# Substitutions in a nanobody modelled against a Pirellulaceae phosphatase

Target phosphatase: MKRFFQHLYAKSIYWPSYVYNWTMIRRLKWWRWYDEIDPHVFVGAVPSRKMAVDLAESGIKGVINTCHEYEGPLDVYKEHGVEQLYLPTVDFTPPSVEDIDEGVCFIEKFVAQEKDVYVHCKAGRARSATIVLCWLMKAKDMSPEQAQVYLLEKRRQVLATLYRRPVVQAYYRRLQETAKT

Starting nanobody (VHH): DVQLVESGGGLVQAGGSLRLSCAASGFNFRLHDMYWGRQAPGKGREWVSGIEGLSGDTAYASSVKGRFTISRDNAKNTLYLQMNNLKPEDTALYYCAKVLKYDSSGDLDDSSYYWGQGTQVTVSS

Modelled complex:
């Protein structure tokens, strides 16, 4: 979190003469709003109401919303039969191990039914990606580093350092302990 | 499993038209960007056109702009390429594709795409 902020802050300080433009890269479709990480599992930025309707009509049946700052378009989801799991996480902080576990269980429920799930935070780079990284570790028997590489192959704007976070390491240790018993 | 099956190719005279179809299955078609590519005999694979999932925004190679139109029918999970004013240089095996992954540097190459088997288009002079 602190390192991500320092990176963003450093880019902002240099930006008046810097050729990189966060918004222009997204407008050139270099960074996608959402990406499919694995069959049925999507990670993305916070959807607008219109996009939430489009996602629901496209077959998204579950949503994990990690935005502390936004409860989601609950009326749209209710109208379209979409189940939202609300795991509010303060921006620039990681989800708790308990929220990660709840999120992973939610993903597992939808994947087992061959139903699509959309996992989001504000930008789809950290809070939501952490939950899906941990799901990859469990579902595909990956180490934190392996899950990080797999996630970056599917969504290149994901923070490259998520696997090192204490909460991710703690979740992995829990998985290893359960497998040995 | 992902499946992309192209059809609608054939032999046509220069100046003629063809409509290619790509039947998609095994993934959420509506949410995915789709592409057409082509490969002439003895040449590398060339990007032809693309269409975004939700937005429907389109893009074309300069060699086909104004003559080809990409479209999609999300209800039928089908991608289309309407090809008008065909020229002999349009002769190629035409493929539909979707992005599967990025390479290690975060870019797209031929291994980043899932390609269909293709449908042959032959334009006689």
């Amino acid at each position: 979190m602190k390192r991500f902020f320092q990176h963003l802050y450093a880019k902002s300080i240099y930006w008046p003469s810097y050729v990189y433009n966060w918004t222009m890269i997204r407008r050139l479709k270099w960074w996608r709003w959402y990406d499919e990480i694995d069959p049925h599992v999507f990670v993305g930025a916070v959807p607008s109401r219109k996009m939430a309707v489009d996602l629901a009509e496209s077959g998204i049946k579950g949503v994990i919303n990690t935005c502390h700052e936004y409860e989601g378009p609950l009326d749209v989801y209710k109208e379209h039969g979409v189940e939202q799991l609300y795991l509010p996480t303060v921006d620039f902080t990681p989800p708790s191990v308990e929220d990660i576990d709840e999120g992973v269980c939610f993903i597992e429920k939808f994947v087992a039914q061959e139903k699509d799930v959309y996992v989001h935070c504000k930008a789809g780079r950290a809070r939501s990606a952490t939950i899906v990284l941990c799901w990859l570790m469990k579902a595909k028997d990956m180490s934190p580093e392996q899950a990080q590489v797999y996630l970056l192959e599917k969504r290149r704007q994901v923070l490259a350092t998520l696997y090192r976070r204490p909460v991710v390491q703690a979740y992995y240790r829990r998985l290893q302990e359960t497998a040995k018993t | 499993d992902v499946q992309l099956v192209e059809s609608g190719g054939g032999l046509v005279q220069a100046g003629g038209s063809l409509r290619l179809s790509c039947a998609a299955s095994g993934f959420n078609f509506r949410l995915h960007d789709m592409y057409w590519g082509r490969q002439a005999p003895g040449k590398g694979r060339e990007w032809v056109s693309g269409i975004e999932g939700l937005s429907g925004d389109t893009a074309y190679a300069s060699s086909v702009k104004g003559r080809f139109t990409i479209s999609r029918d999300n209800a039928k999970n089908t991608l289309y390429l309407q090809m008008n004013n065909l020229k002999p240089e349009d002769t190629a095996l035409y493929y539909c594709a979707k992005v599967l992954k990025y390479d290690s540097s975060g870019d797209l190459d031929d291994s980043s795409y899932y390609w269909g088997q293709g449908t042959q288009v032959t334009v006689s002079s």

All structures and outcomes below were computed, and no affinity measurement supports them. Residues are numbered sequentially along each chain, not by an antibody scheme.

The site combined strand residues Tyr34, Glu36 and Phe42 of the target with neighbouring helices and loops. In the starting model, the binder's CDR1 lay against these strand residues and Ser58. CDR2 reached target Lys29 and a patch around Met51, while CDR3 met Glu153, Lys154 and Arg156. The starting design served as the first lead.

## Trial 1: L54I+Y102F

L54I+Y102F reduced predicted binding. Binder Leu54 had rested against target Tyr34, Met51 and Asp54, and binder Tyr102 against Lys154 and Arg156. The variant could not be placed reliably, and the effects of altered branching and a missing hydroxyl were not separated.

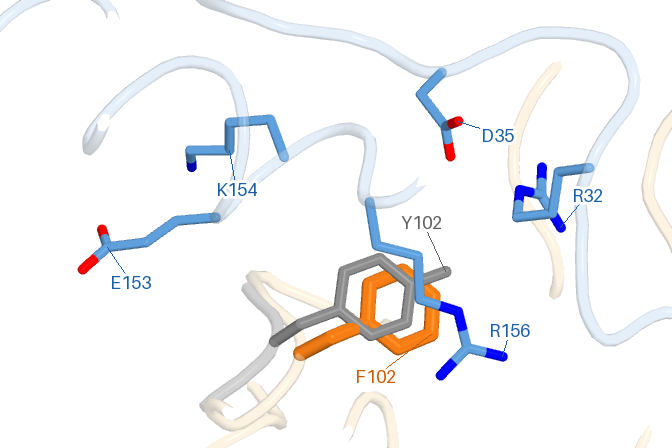
Y102F overlaid on the earlier pose, with the old side chain gray, the new one orange, and target residues including Asp35, Lys154 and Arg156 blue. Each close-up shows one of several predicted models, with close polar atoms joined by dashes; the text goes by what most predictions agree on, which may be fewer bonds.

## Trial 2: Y102E

With Y102E in CDR3, predicted affinity was lower. Glutamate might seem suited to target Lys154 and Arg156, but no dependable pose emerged. Their long side chains may offer a packing surface better used by an aromatic ring than by a carboxylate.

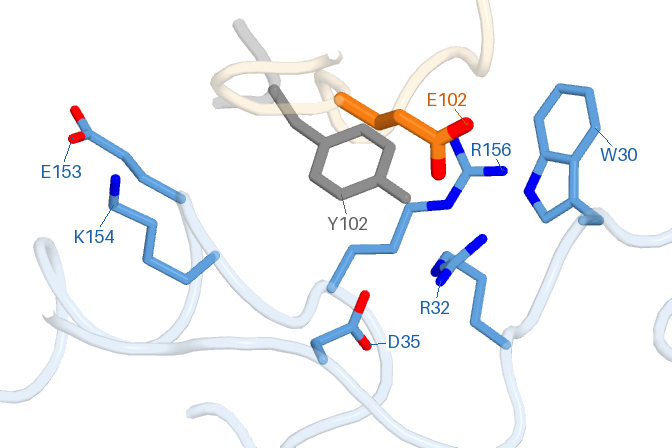
Y102E overlaid on the earlier pose, near target Glu153, Lys154 and Arg156.

## Trial 3: L54H

The CDR2 substitution L54H ranked lower than the starting design. Its placement was uncertain, but polar histidine plausibly matched the largely hydrophobic surface of target Tyr34 and Met51 less well than leucine did.

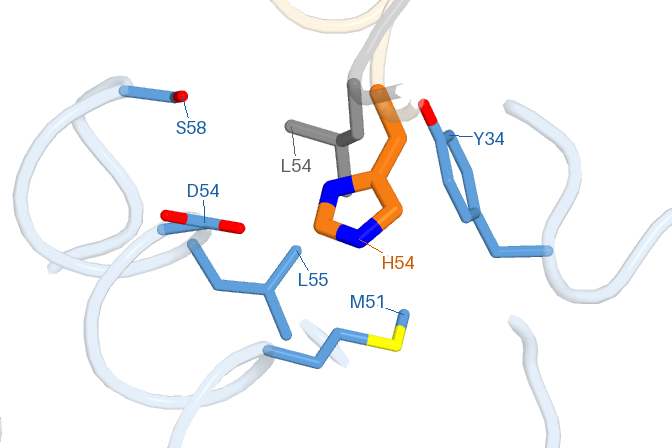
L54H overlaid on the earlier pose, beside target Tyr34, Met51 and Asp54.

## Trial 4: V99M

V99M in CDR3 gave a large predicted gain and became the current lead. Valine had made no persistent target contact, whereas the longer methionine reached target Lys29 and Arg32.

The pose also shifted. Binder Tyr35 met target Leu28 and hydrogen-bonded to Arg32, and binder Lys98 formed a salt bridge with Glu36. Binder Glu52 and Asp57 lost their salt bridges to Lys29. The gain may have reflected this rearrangement as well as the new packing.

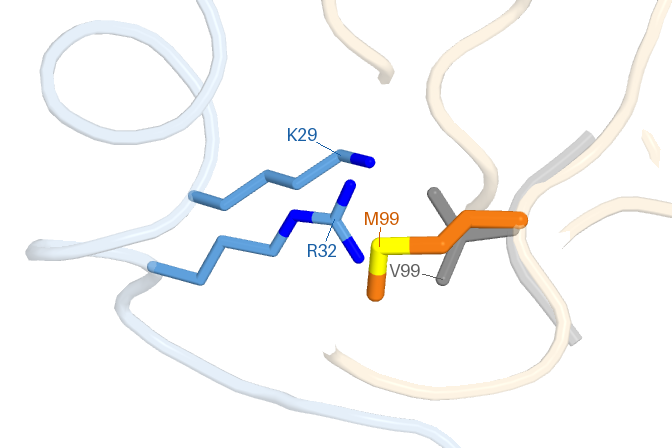
V99M beside target Lys29 and Arg32, with the old binder overlaid on the new pose.

## Trial 5: L31I

Predicted binding was sharply reduced by L31I in CDR1. Leucine had nestled among target Tyr34, Phe42, Ser58 and Ile60, with its backbone hydrogen-bonded to Tyr34. The variant had no reliable pose. Because isoleucine is similarly hydrophobic but branches nearer the backbone, shape probably mattered here.

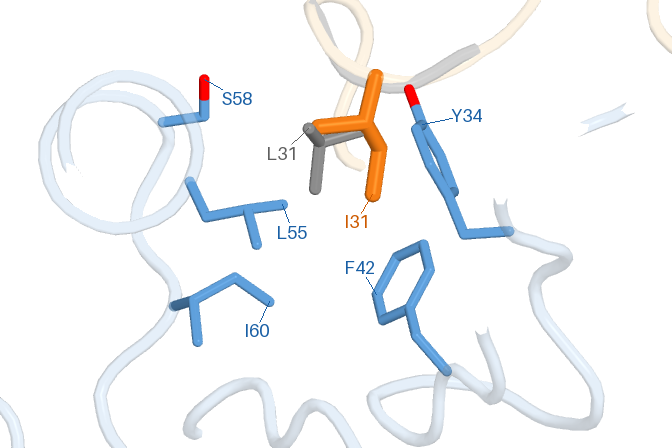
L31I overlaid on the earlier pose, among target Tyr34, Phe42, Ser58 and Ile60.

## Trial 6: N28V

N28V in CDR1 produced a large predicted loss. Asparagine had hydrogen-bonded to target Asp116 and the backbone of Ser58. A valine side chain can form neither bond, a likely explanation, although the new geometry remained unresolved.

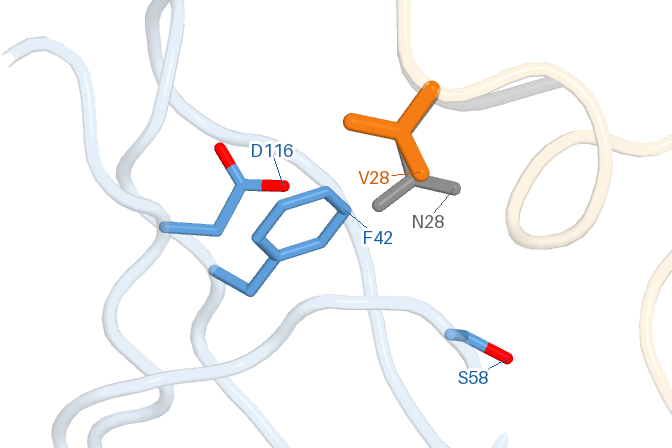
N28V overlaid on the earlier pose, near target Phe42, Ser58 and Asp116.

## Trial 7: H32G+L108Y

H32G+L108Y ranked far below the current lead. Binder His32 had hydrogen-bonded to target Glu36 and touched Phe42, while Leu108 in CDR3 had no consistent partner. Removing the histidine side chain was a plausible cause, but the variant lacked a trustworthy pose and neither substitution was tested alone.

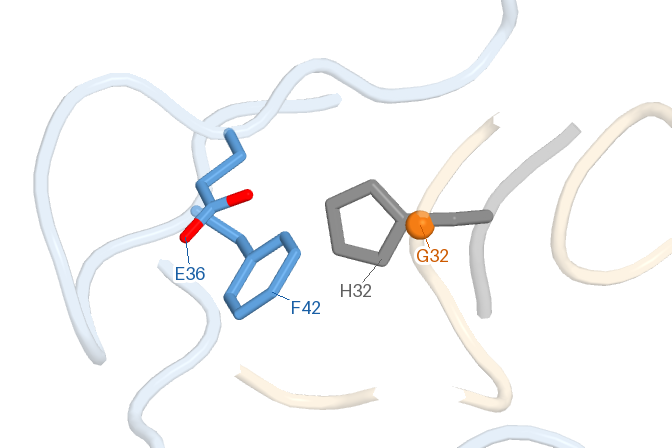
H32G beside target Glu36 and Phe42.

## Trial 8: Y102A

Predicted affinity was much lower with Y102A. In the current lead, Tyr102 lay against target Lys29, Asp35, Lys154, Arg155 and Arg156, with a hydrogen bond to Asp35 and a main-chain bond to Glu153. No convincing pose was obtained with alanine, whose methyl group presumably could not replace the ring's broad packing.

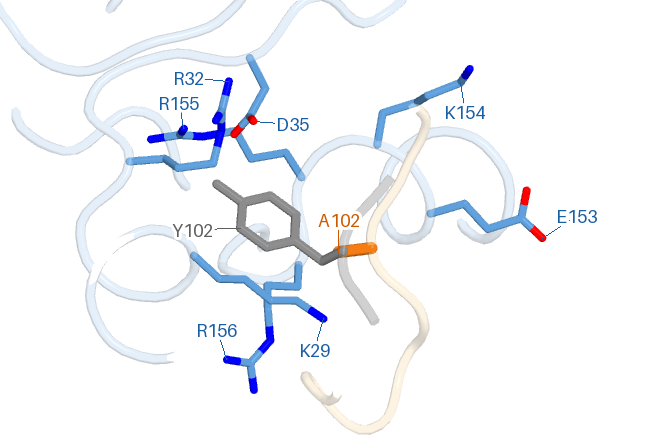
Y102A among target residues including Lys29, Asp35, Lys154 and Arg156.

## Trial 9: N28R+L31Y

N28R+L31Y greatly reduced predicted binding. Both CDR1 side chains grew, and the complex could not be modelled with confidence. Arginine may have been too long to reproduce asparagine's bonds to target Ser58 and Asp116, or tyrosine too bulky beside Tyr34 and Phe42.

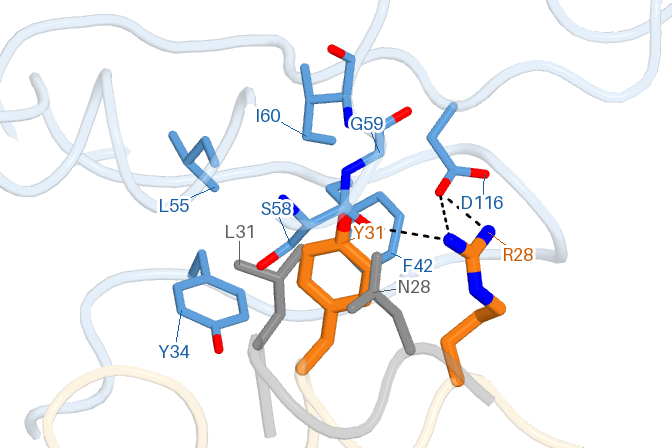
N28R+L31Y near target Tyr34, Phe42, Ser58, Ile60 and Asp116.

## Trial 10: H32R+M99R

H32R+M99R improved predicted binding, and both substitutions were carried forward. Binder Arg32 formed a salt bridge with target Glu36 in place of histidine's hydrogen bond, but left Phe42. Arg99 lost methionine's packing and had no stable partner.

Elsewhere, target Arg32 gained a salt bridge with binder Glu52 and lost its hydrogen bond to Tyr35, while binder Lys98 parted from Glu36. The new charge pairs may have outweighed these losses, but neither substitution could be credited alone.

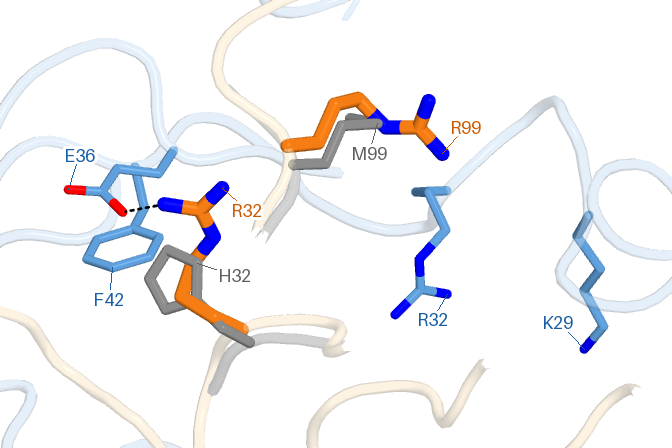
H32R+M99R with target Lys29, Arg32, Glu36 and Phe42.

## Trial 11: E52F+L100Q

A large predicted loss followed E52F+L100Q. In CDR2, Phe52 still touched target Leu28 but lacked glutamate's salt bridge to target Arg32, which now lay close to the similarly charged binder Arg99. In CDR3, Gln100 retained the backbone hydrogen bond to Lys154. The contacts therefore suggested a poorer charge balance, without excluding an effect of glutamine.

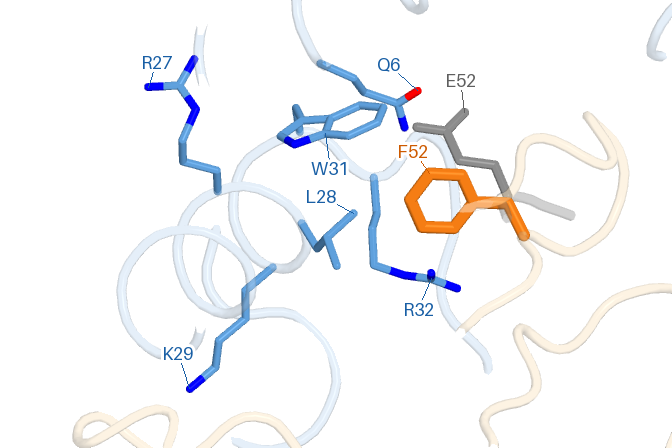
E52F near target Arg27, Leu28, Lys29 and Arg32.

## Trial 12: L100H

L100H ranked lower than the current lead. Histidine kept the backbone bond to target Lys154 and added a further hydrogen bond to it. In a shifted pose, binder Lys98 paired with Glu36, and the backbone of binder Asp103 bonded to Arg156. These added contacts did not explain the loss.

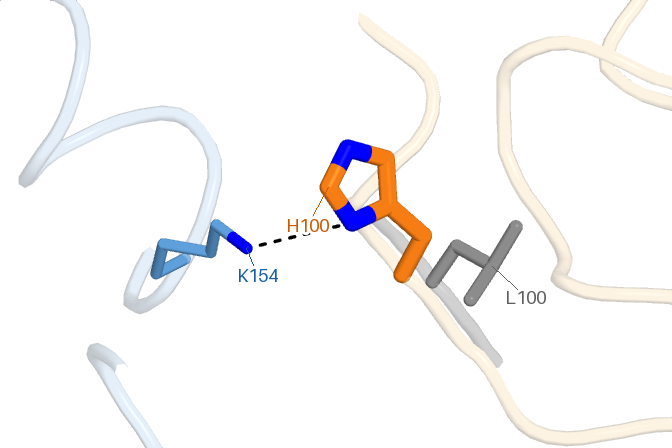
L100H beside target Lys154.

## Trial 13: R32N

Predicted affinity was higher with R32N, which became the current lead. Binder Asn32 hydrogen-bonded to target Glu36, and the salt bridge to that glutamate passed to binder Lys98. Framework Trp47 gained contact with target Lys29, although binder Arg99 approached the like charge of target Arg32. A small, neutral partner for Glu36 may have made it easier for Lys98 to share it.

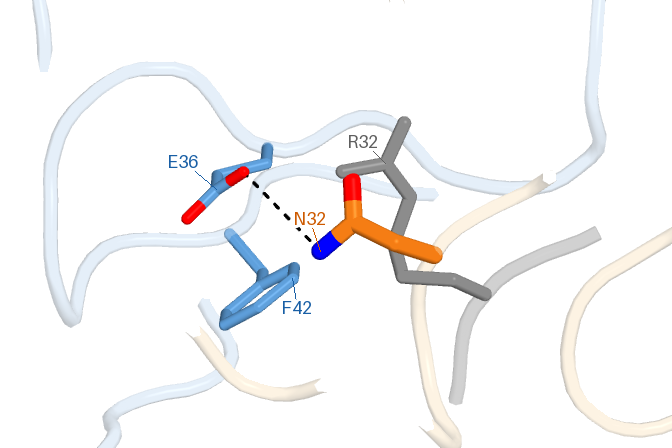
R32N beside target Glu36 and Phe42.

## Trial 14: R30I+G50N

R30I+G50N left predicted binding essentially unchanged and was not retained. In CDR1, Ile30 still touched target Ser58 but lost the hydrogen bond. In CDR2, Gly50 had only grazed Leu28, and Asn50 found no lasting contact.

As the pose moved, binder Glu52 and Asp57 regained salt bridges to target Lys29, while binder Asp33 lost its packing against Arg32, and Trp47 against Ile25 and Lys29. These changes may have cancelled out.

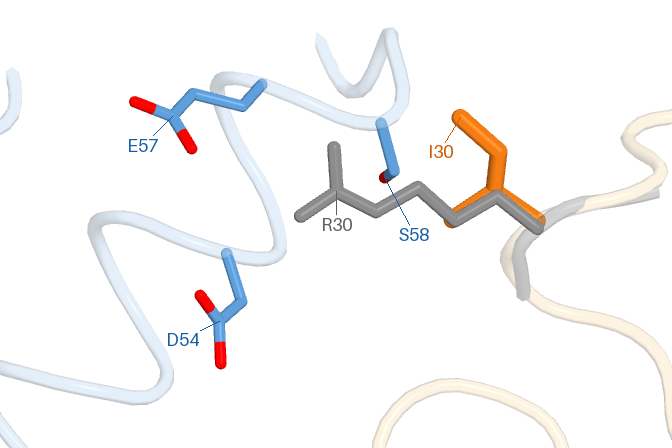
R30I near target Asp54, Glu57 and Ser58.

## Trial 15: E52W+A59V

The CDR2 pair E52W+A59V reduced predicted binding. Trp52 lay against target Arg32 but gave up glutamate's salt bridges to Arg27 and Arg32 and its contact with Leu28. Val59 kept target Met24 but lost Ile25, and binder Trp47 left Lys29. As in trial 11, removal of the negative charge was a likely but unisolated cause.

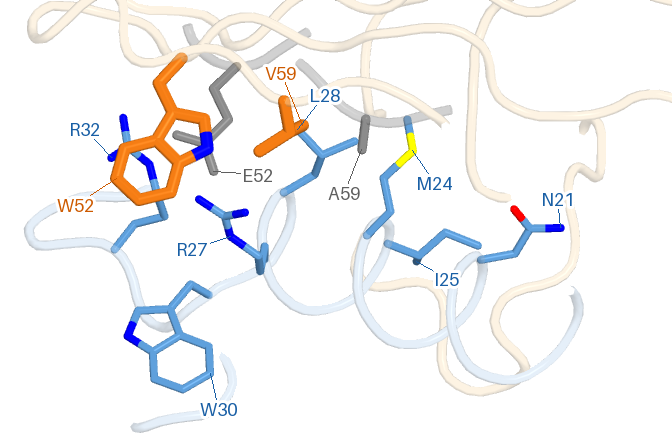
E52W+A59V near target Met24, Ile25, Arg27, Leu28 and Arg32.

## Trial 16: A59I+L100I

A59I+L100I ranked about level with the current lead, which was kept. Ile59 touched target Met24 but not Ile25, Ile100 preserved the backbone bond to Lys154, and binder Trp47 again left Lys29. Similar packing losses had occurred in trial 15, so their tolerance here pointed further toward position 52 as the cause there.

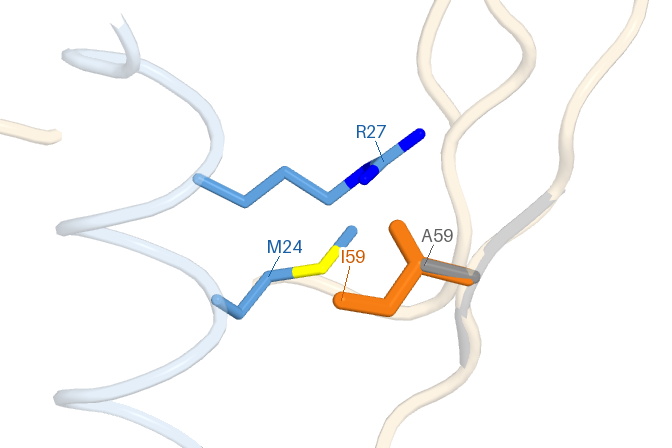
A59I near target Met24 and Arg27, with the old binder overlaid on the new pose.

## Final design

The best design was that of trial 13: DVQLVESGGGLVQAGGSLRLSCAASGFNFRLNDMYWGRQAPGKGREWVSGIEGLSGDTAYASSVKGRFTISRDNAKNTLYLQMNNLKPEDTALYYCAKRLKYDSSGDLDDSSYYWGQGTQVTVSS

It differed from the start by H32N+V99R, ranked far higher, and had a confidently predicted interface. In its model, Arg99 formed a salt bridge with target Asp35 and a hydrogen bond to the Leu28 backbone, perhaps offsetting its proximity to target Arg32.

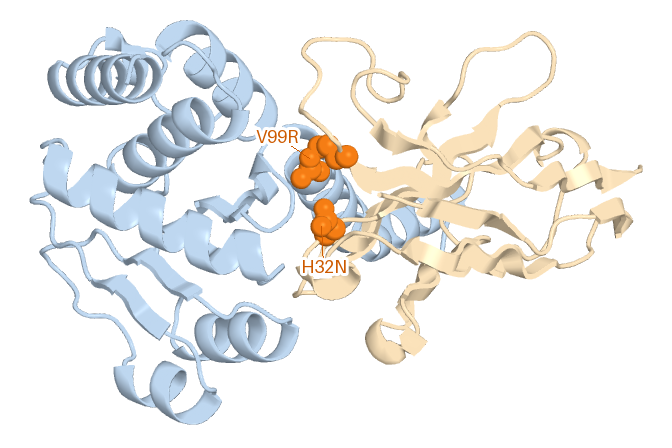
The final complex, with the target pale blue, the binder pale orange, and side chains differing from the start as orange spheres.

## What this target wants from a binder

The predictions favored closely fitted side chains at the binder's main anchors: Leu31 against target Tyr34, Phe42 and Ile60; Leu54 against Tyr34 and Met51; and Tyr102 along Asp35 and Lys154 to Arg156. Among polar contacts, they favored binder Asn28 for Ser58 and Asp116, Asn32 with Lys98 for Glu36, and probably an acidic residue at 52 for target Arg27 and Arg32. Every improved lead had a long side chain at 99, although arginine was never tested alone. Isoleucine was tolerated at 30, 59 and 100 in paired substitutions.

The predictions argued against reshaping the leucine anchors, removing the ring at 102, or replacing Asn28. Variants with aromatic residues at 52 or polar residues at 100 also ranked lower. Neither a conservative substitution nor an added hydrogen bond guaranteed that predicted affinity would be preserved.